A helical surface like this one sets a mixed chemical problem. Acidic D137 and E140 sit beside basic K141 and K147, with H144 among them, while H10 and F14 offer something flatter and greasier nearby. A binder has to satisfy the charges without wasting the chance to bury its own bulk. The target is the HEPN domain-containing protein from Campylobacter concisus, and the binder is a nanobody, numbered here sequentially along its chain.

The target reads: MKEEELKKFHKDIFELNNAIKELSANPDSKPETINYLTKFIVLQMSGYIDKYIIYLISEFCDRKLETEEAKKFISSHTEKLTNMKSENIKSLFKKFNANWIKNISEHQWISLDEIVKTRHNVAHCKDTDIRLADYMDHFEKTVHTLKIIKNNMI

The starting binder reads: QVQLVESGGGVVQPGRSLRLSCAASGSTSGIYSMGWYRQAPGKQRELVASISLELGYTNYADSVKGRFTISRDNSKNTMYLQMNSLKPEDTAVYYCYAKDLNKPASRSGEDLYYWGQGTQVTVSS

This is the structural model for those sequences.
Amino acid sequence: MKEEELKKFHKDIFELNNAIKELSANPDSKPETINYLTKFIVLQMSGYIDKYIIYLISEFCDRKLETEEAKKFISSHTEKLTNMKSENIKSLFKKFNANWIKNISEHQWISLDEIVKTRHNVAHCKDTDIRLADYMDHFEKTVHTLKIIKNNMI
Amino acid sequence: QVQLVESGGGVVQPGRSLRLSCAASGSTSGIYSMGWYRQAPGKQRELVASISLELGYTNYADSVKGRFTISRDNSKNTMYLQMNSLKPEDTAVYYCYAKDLNKPASRSGEDLYYWGQGTQVTVSS
């Protein structure tokens, strides 16, 4: 996935937030529809996290590796990453370089984990209380966290 | 610590414009979102506008959509609120706020923001 595709994905999540807010303001809107869309946006946020991490590794490999065999080996082990919570992300990047995850506060990791935990609960049909504004905040912190990692990898 | 200083408030006639500024100083590298709340006498504080610093996405209260524009000048670490077509209902103290990566997320949220001291906007004939 290219960086421009990630920017579009990020923009689409914000547009979905706007659509949910407009529906919530309309008295004719069904609460069930708003609930489904709110669950869906959290699934999208978690998907964004996974795709961004795959992008970071792929971009690093394209810049730093010269052999196609090494690129293919790493790609085959990372292209299907899913549900990446903070301990998985930390463990993965520490295998490459622990400095890549420096300068990230515990509050940033907690916000990422709230998205992934709630995505897990939604996917397993667990009773889940989702306040849209809280998850948009968690997502914005998480996007910034991913960009800090990107900058550390340069 | 982050310090926020608002400016640009004042007294104007209905239909006129004002531009508020919010200058951020101190340890500003962790700021990821900024915006404006306002509080009229005897009313609860309400969100007016916010901006995401990463992609520049904006959010507005319904009462100000189409009239107010939030923007940021990254080179000056300053956020602006352009307020057009002002109405008497816009009379309030306007507070700049900032969200920071190093502050905890909280369900009460707003008490964990950095806040400016506020600037008075009065719209009257």

In the starting model, binder E54 forms a salt bridge with target K147, and binder K99 forms one with D137. Binder L55 and Y57 cover H10, and L101 lies against Q108, K141 and H144. Every structure and every binding outcome below is a computed prediction, not a measurement, and any of them may be wrong.

Each candidate is compared with the parent sequence, meaning the best design so far.

### Candidate 1: Y32V

Y32 lies in CDR1, the binder's first loop. Its side chain hydrogen-bonds to target D137 and rests against E140, K141 and H144. The swap puts a small, greasy valine there. Is Y32V a gain-of-affinity substitution?

No, predicted affinity drops sharply, and the parent sequence stays as it was. The model no longer settles on a reliable placement, so there are no new contacts to read. A likely reason is lost size: valine has no aromatic ring to spread over this patch.

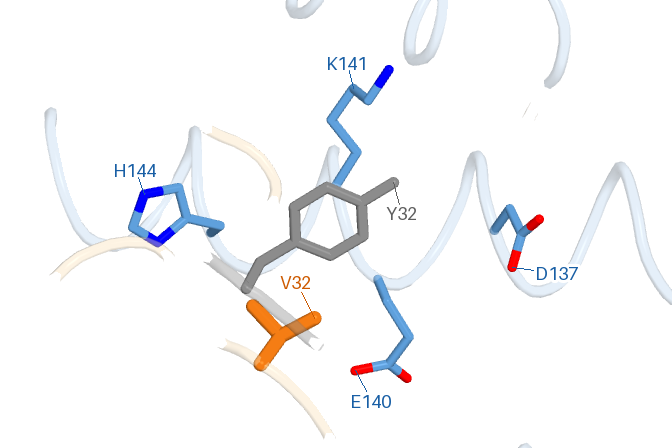
Close-up of Y32V near target residues D137, E140, K141 and H144, with the old side chain in gray, the new one in orange and the target's residues in blue. In every panel, a dashed line is a polar contact in that particular model; only those that persist from model to model count as bonds in the text.

### Candidate 2: S52Y

S52, in CDR2, is a short side chain with one hydrogen bond to target E140. The swap brings in a large aromatic ring that still carries a hydroxyl. Should S52Y be prioritized when choosing which binders to make?

Yes, prioritize it: predicted binding rises, and Y52 joins the parent sequence. Y52 now lies against F14, D137 and E140, and hydrogen-bonds to both the side chain and the backbone of D137. Nearby, E54 gains contact with H10 while Y57 gives it up. Probably the ring supplies contact area that serine is too small to offer.

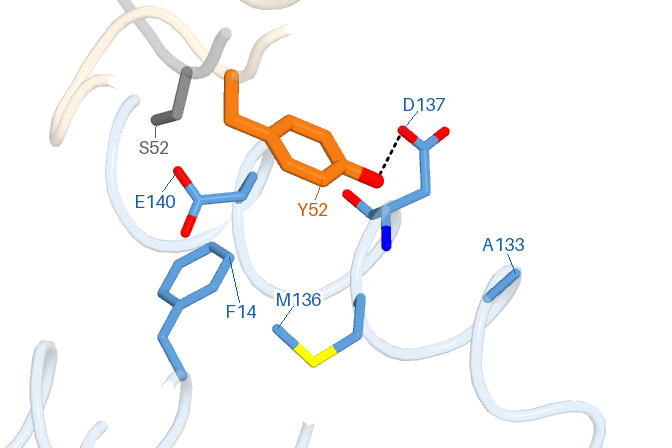
Close-up of S52Y near target residues F14, A133, M136, D137 and E140.

### Candidate 3: Y52K, N59Y and L101T

Three swaps arrive together. Y52 has the contacts just described, N59 hydrogen-bonds to target K21, and L101 in CDR3 covers Q108, K141 and H144 while its backbone bonds to S105. Lysine, tyrosine and threonine replace them. Is this trio harmful or helpful?

Harmful, apparently, and by a wide margin in the predicted ranking; the parent sequence keeps all three residues. No dependable pose emerges, so the new contacts are unknown. Y52K gives up an aromatic ring and L101T gives up greasy bulk, either of which could hurt, but the trio cannot say which swap is to blame.

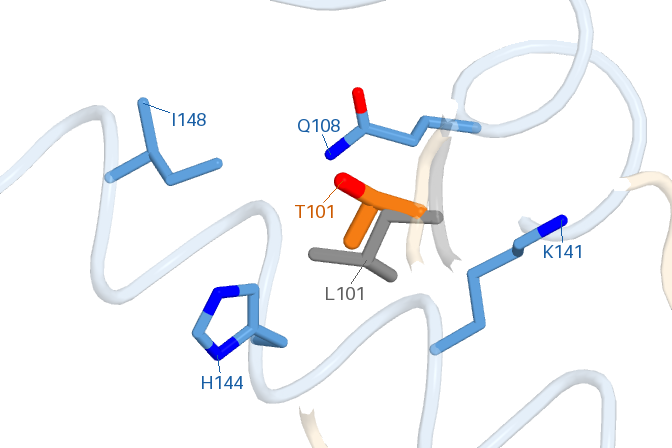
Close-up of L101T, one of the three swaps, near target residues Q108, K141, H144 and I148.

### Candidate 4: Y52N

Here position 52 changes alone. Y52 still covers F14, D137 and E140 and makes its two hydrogen bonds to D137. Asparagine is polar too, but much smaller and without a ring. Is Y52N a gain-of-affinity substitution?

No, it is predicted to reduce affinity severely, and Y52 stays. Once again the model finds no trustworthy placement. Since asparagine can also hydrogen-bond, the likelier loss is the tyrosine's aromatic bulk.

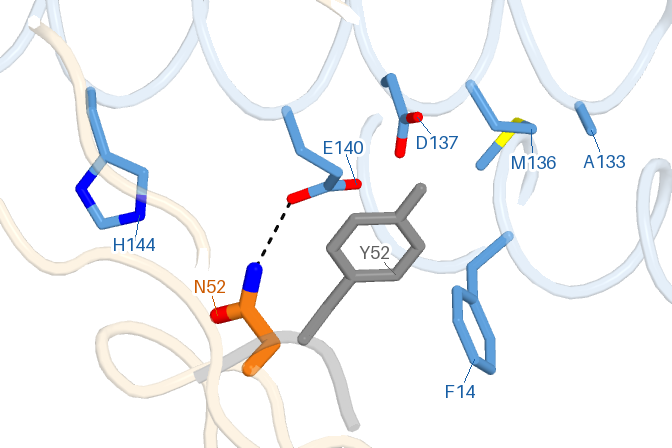
Close-up of Y52N near target residues F14, A133, M136, D137, E140 and H144.

### Candidate 5: Y32F, S33K and N102P

Y32 hydrogen-bonds to D137 and lies against D137, E140, K141 and H144. Its neighbor S33 has no steady contact with the target, and N102 in CDR3 only brushes S105, H107 and Q108. The swaps remove a hydroxyl, add a positive charge and add a compact, rigid proline. Should this set be prioritized?

Yes, as a set: predicted binding rises, and F32, K33 and P102 all enter the parent sequence. F32 still covers D137, E140 and K141, K33 forms a salt bridge with D137, and P102 rests on H107. The whole pose also shifts. Y52 trades F14 for M136, the backbones of L53 and E54 bond to E140, and E54 and L55 leave H10. A lysine facing an acidic residue is a sensible match, but the gain belongs to the group, not to any one member.

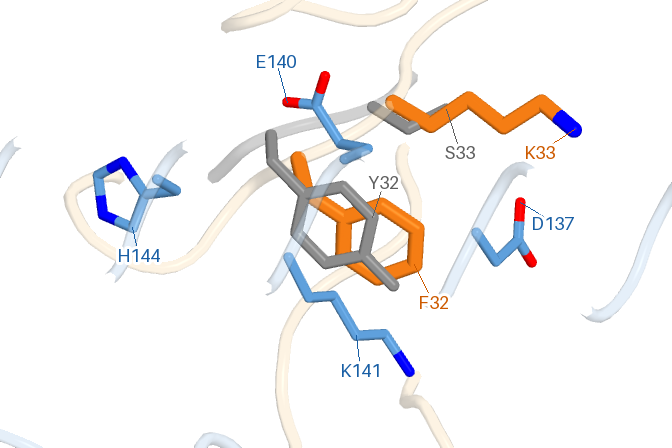
Close-up of Y32F and S33K near target residues D137, E140, K141 and H144.

### Candidate 6: G30Y

G30, in CDR1, has no side chain to speak of and no steady contact with the target. The swap adds a large aromatic one. Is G30Y harmful or helpful?

Harmful, apparently: predicted binding falls, and G30 remains. Y30 does gain a hydrogen bond to the backbone of target N103, and the backbone of T58 bonds to K21. Meanwhile, E54 loses its hydrogen bond to H144. One possible reading is that the added bulk disturbs contacts that were already working.

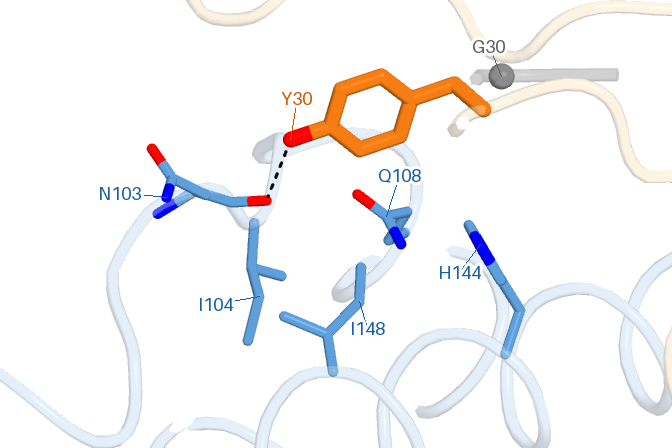
Close-up of G30Y near target residues N103, I104, Q108, H144 and I148.

### Candidate 7: L53I

L53, in CDR2, meets the target through its backbone, which hydrogen-bonds to E140. Isoleucine is equally greasy and the same size, only branched differently. Is L53I a gain-of-affinity substitution?

No, predicted affinity is essentially unchanged, and the parent sequence keeps L53. I53 makes the same backbone bond to E140. That fits, because the swap alters only a side chain that has no listed contact of its own.

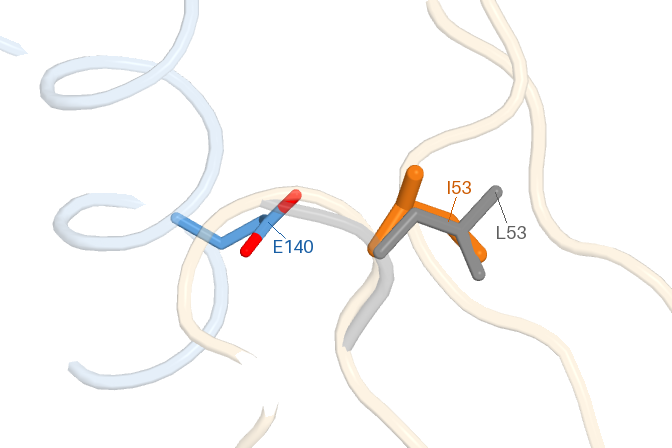
Close-up of L53I near target residue E140.

### Candidate 8: Y52N, K103R and S106R

Y52 now covers M136, D137 and E140 and keeps both hydrogen bonds to D137. In CDR3, K103 grazes H107, and the backbone of S106 bonds to H107. The swaps shrink position 52 and place two arginines in CDR3. Should this set be prioritized?

No, deprioritize it: predicted binding falls steeply, and none of the three is kept. The model offers no reliable pose to inspect. Losing the ring at 52 is enough to expect trouble, given the earlier Y52N result, but the effect of the arginines cannot be separated out.

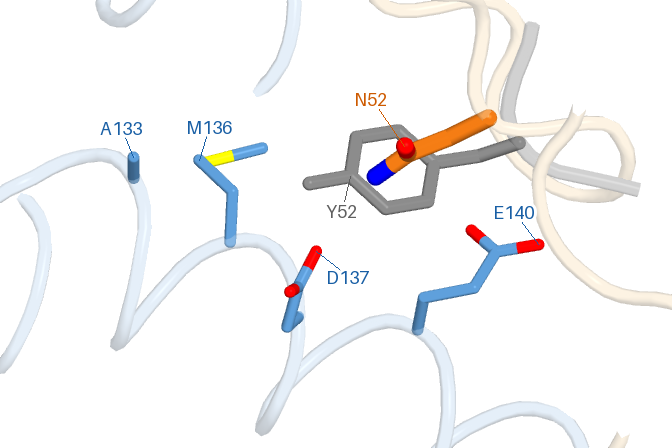
Close-up of Y52N, one of the three swaps, near target residues A133, M136, D137 and E140.

### Candidate 9: S29L

S29, in CDR1, is small and polar and barely reaches target H144. Leucine is larger and greasy. Is S29L harmful or helpful?

Harmful, apparently, with a predicted loss of binding; S29 stays. The backbone of L29 picks up a hydrogen bond to H144, yet Y52 loses its bond to the D137 backbone, N59 no longer rests on K21, and E54 ends up near the like-charged E140. Leucine's greasy side chain seems to find no partner that would pay for these losses.

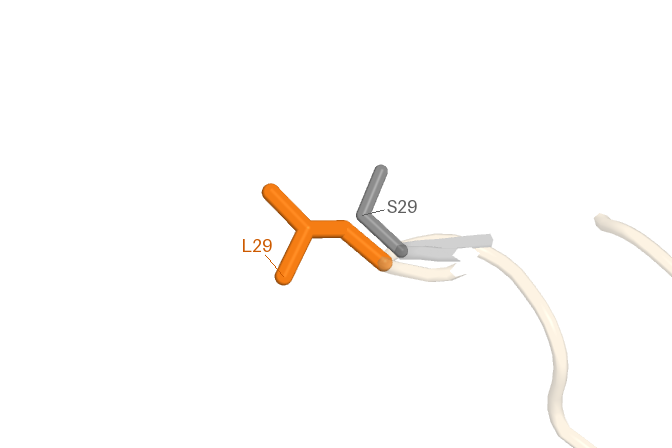
Close-up of S29L, where no target residue is close enough to be drawn.

### Candidate 10: Y52N, alone in the newer parent

The swap tried earlier returns, now in a background with F32, K33 and P102. Y52 covers M136, D137 and E140 and bonds twice to D137. Is Y52N a gain-of-affinity substitution here?

No, predicted affinity again falls by a large amount, and Y52 stays. This time the pose can be read: N52 touches only E140, with M136 and D137 lost. L55 gains H10, but Y57 loses its bond to the H10 backbone and its contact with I13, and N59 leaves K21. Asparagine is probably too small to hold the tyrosine's ground.

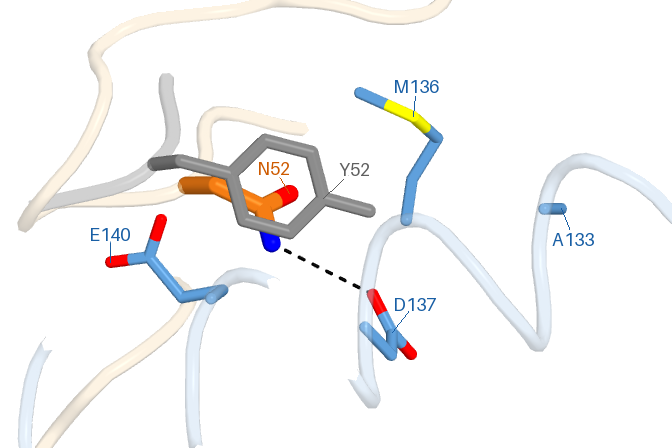
Close-up of Y52N in the newer parent, near target residues A133, M136, D137 and E140.

### Candidate 11: L53M

L53 still bonds to E140 through its backbone. Methionine is greasy as well, but longer and more flexible. Should L53M be prioritized?

There is no particular reason to: predicted binding is about the same, and L53 is retained. M53 only skims E140, the backbone bond is gone, and N59 loses its contact with K21. The contacts look poorer without the ranking following, so that backbone bond may count for little.

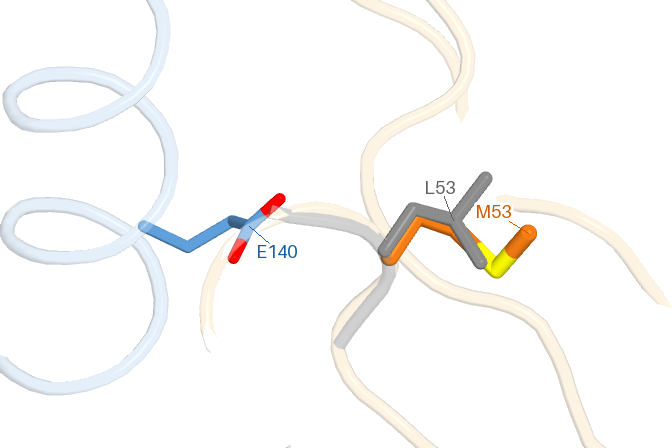
Close-up of L53M near target residue E140.

### Candidate 12: F32Y

F32 covers D137, E140 and K141. This swap restores the hydroxyl of the original tyrosine while leaving K33 and P102 in place. Is F32Y harmful or helpful?

Harmful, apparently: predicted binding drops, and F32 stays. Y32 touches the same three residues, so the contacts do not explain the loss. The added polar group has no listed hydrogen bond here, which may be part of it.

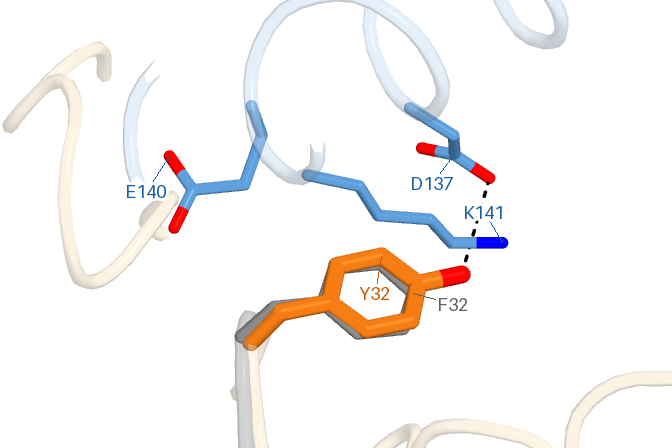
Close-up of F32Y near target residues D137, E140 and K141.

### Candidate 13: D100S

D100, in CDR3, carries a negative charge but has no steady contact with the target. Serine is smaller and neutral. Is D100S a gain-of-affinity substitution?

Yes, predicted affinity improves, and S100 joins the parent sequence. S100 makes no steady contact either, so the interface gives no direct explanation. Removing an unpaired negative charge from a binder that faces D137 and E140 could help, though this is only a guess.

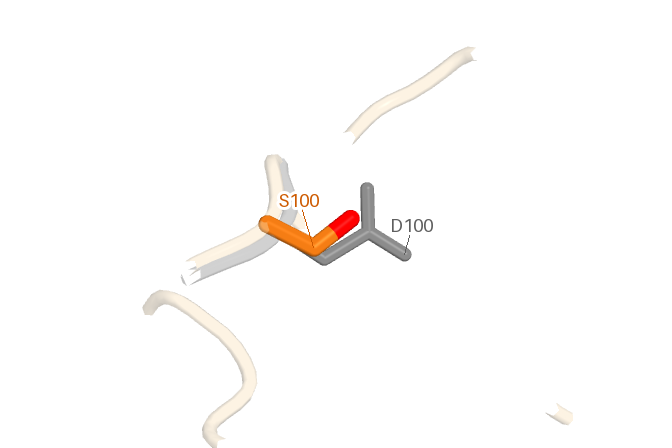
Close-up of D100S, where no target residue is close enough to be drawn.

### Candidate 14: Y52S

This swap returns position 52 to its starting residue, with every other accepted swap in place. Y52 covers M136, D137 and E140 and hydrogen-bonds to D137. Should Y52S be prioritized?

No, deprioritize it: predicted binding falls heavily, and Y52 remains. S52 touches only E140, and N59 loses contact with K21. Like asparagine, serine is polar but likely too small to replace the ring.

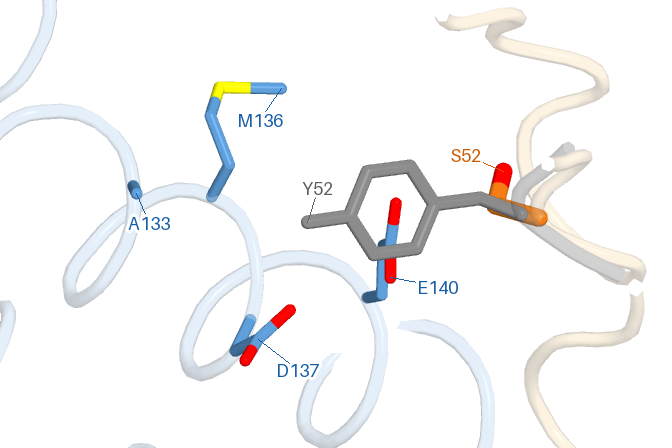
Close-up of Y52S near target residues A133, M136, D137 and E140.

### Candidate 15: P102R

P102 rests on target H107. Arginine is long, flexible and positively charged. Is P102R harmful or helpful?

Harmful, apparently: predicted binding declines, and P102 stays. R102 barely meets H107. Its charge has no listed acidic partner, so the swap seems to give up a compact contact for nothing in return.

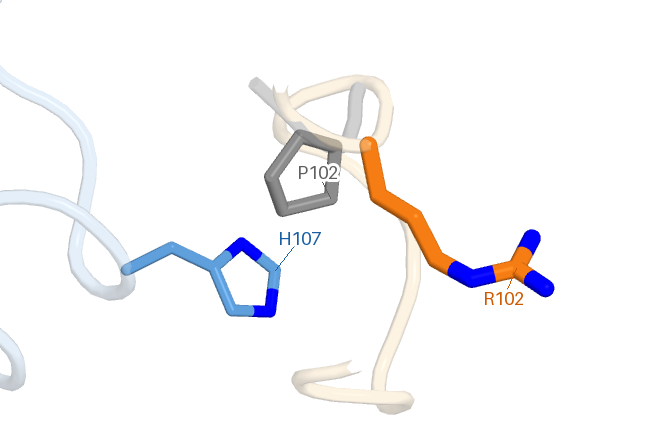
Close-up of P102R near target residue H107.

### What this surface asks for

The best design overall is the parent sequence that came out of candidate 13. It carries Y32F, S33K, S52Y, D100S and N102P, and its binding is predicted to be far better than the starting binder's.

The final binder reads: QVQLVESGGGVVQPGRSLRLSCAASGSTSGIFKMGWYRQAPGKQRELVASIYLELGYTNYADSVKGRFTISRDNSKNTMYLQMNSLKPEDTAVYYCYAKSLPKPASRSGEDLYYWGQGTQVTVSS

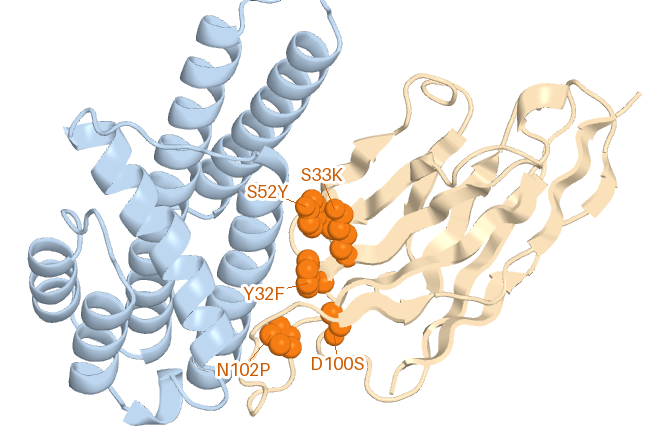
The whole final complex, with the target in pale blue, the binder in pale orange and the side chains that differ from the start as orange spheres.

The predictions speak most clearly about position 52. They favor a tyrosine there, large and aromatic with a polar tip, set against M136, D137 and E140. Serine and asparagine each fare far worse on their own, and lysine does so in company. Position 32 also favors an aromatic ring over D137, E140 and K141, with phenylalanine ahead of tyrosine in the later background and valine far behind in the original one.

Other lessons are softer. K33 pairs well with D137 on paper, but it was never tested apart from its companions. At 102, proline is favored over arginine beside H107, while its advantage over asparagine was not isolated. E54 bridging K147 and K99 bridging D137 match opposite charges, though neither was varied.

Position 53 tolerates leucine, isoleucine or methionine, so it is a poor place to look for gains. The predictions advise against small side chains at 52, added bulk at 29 or 30, and an unpaired negative charge at 100.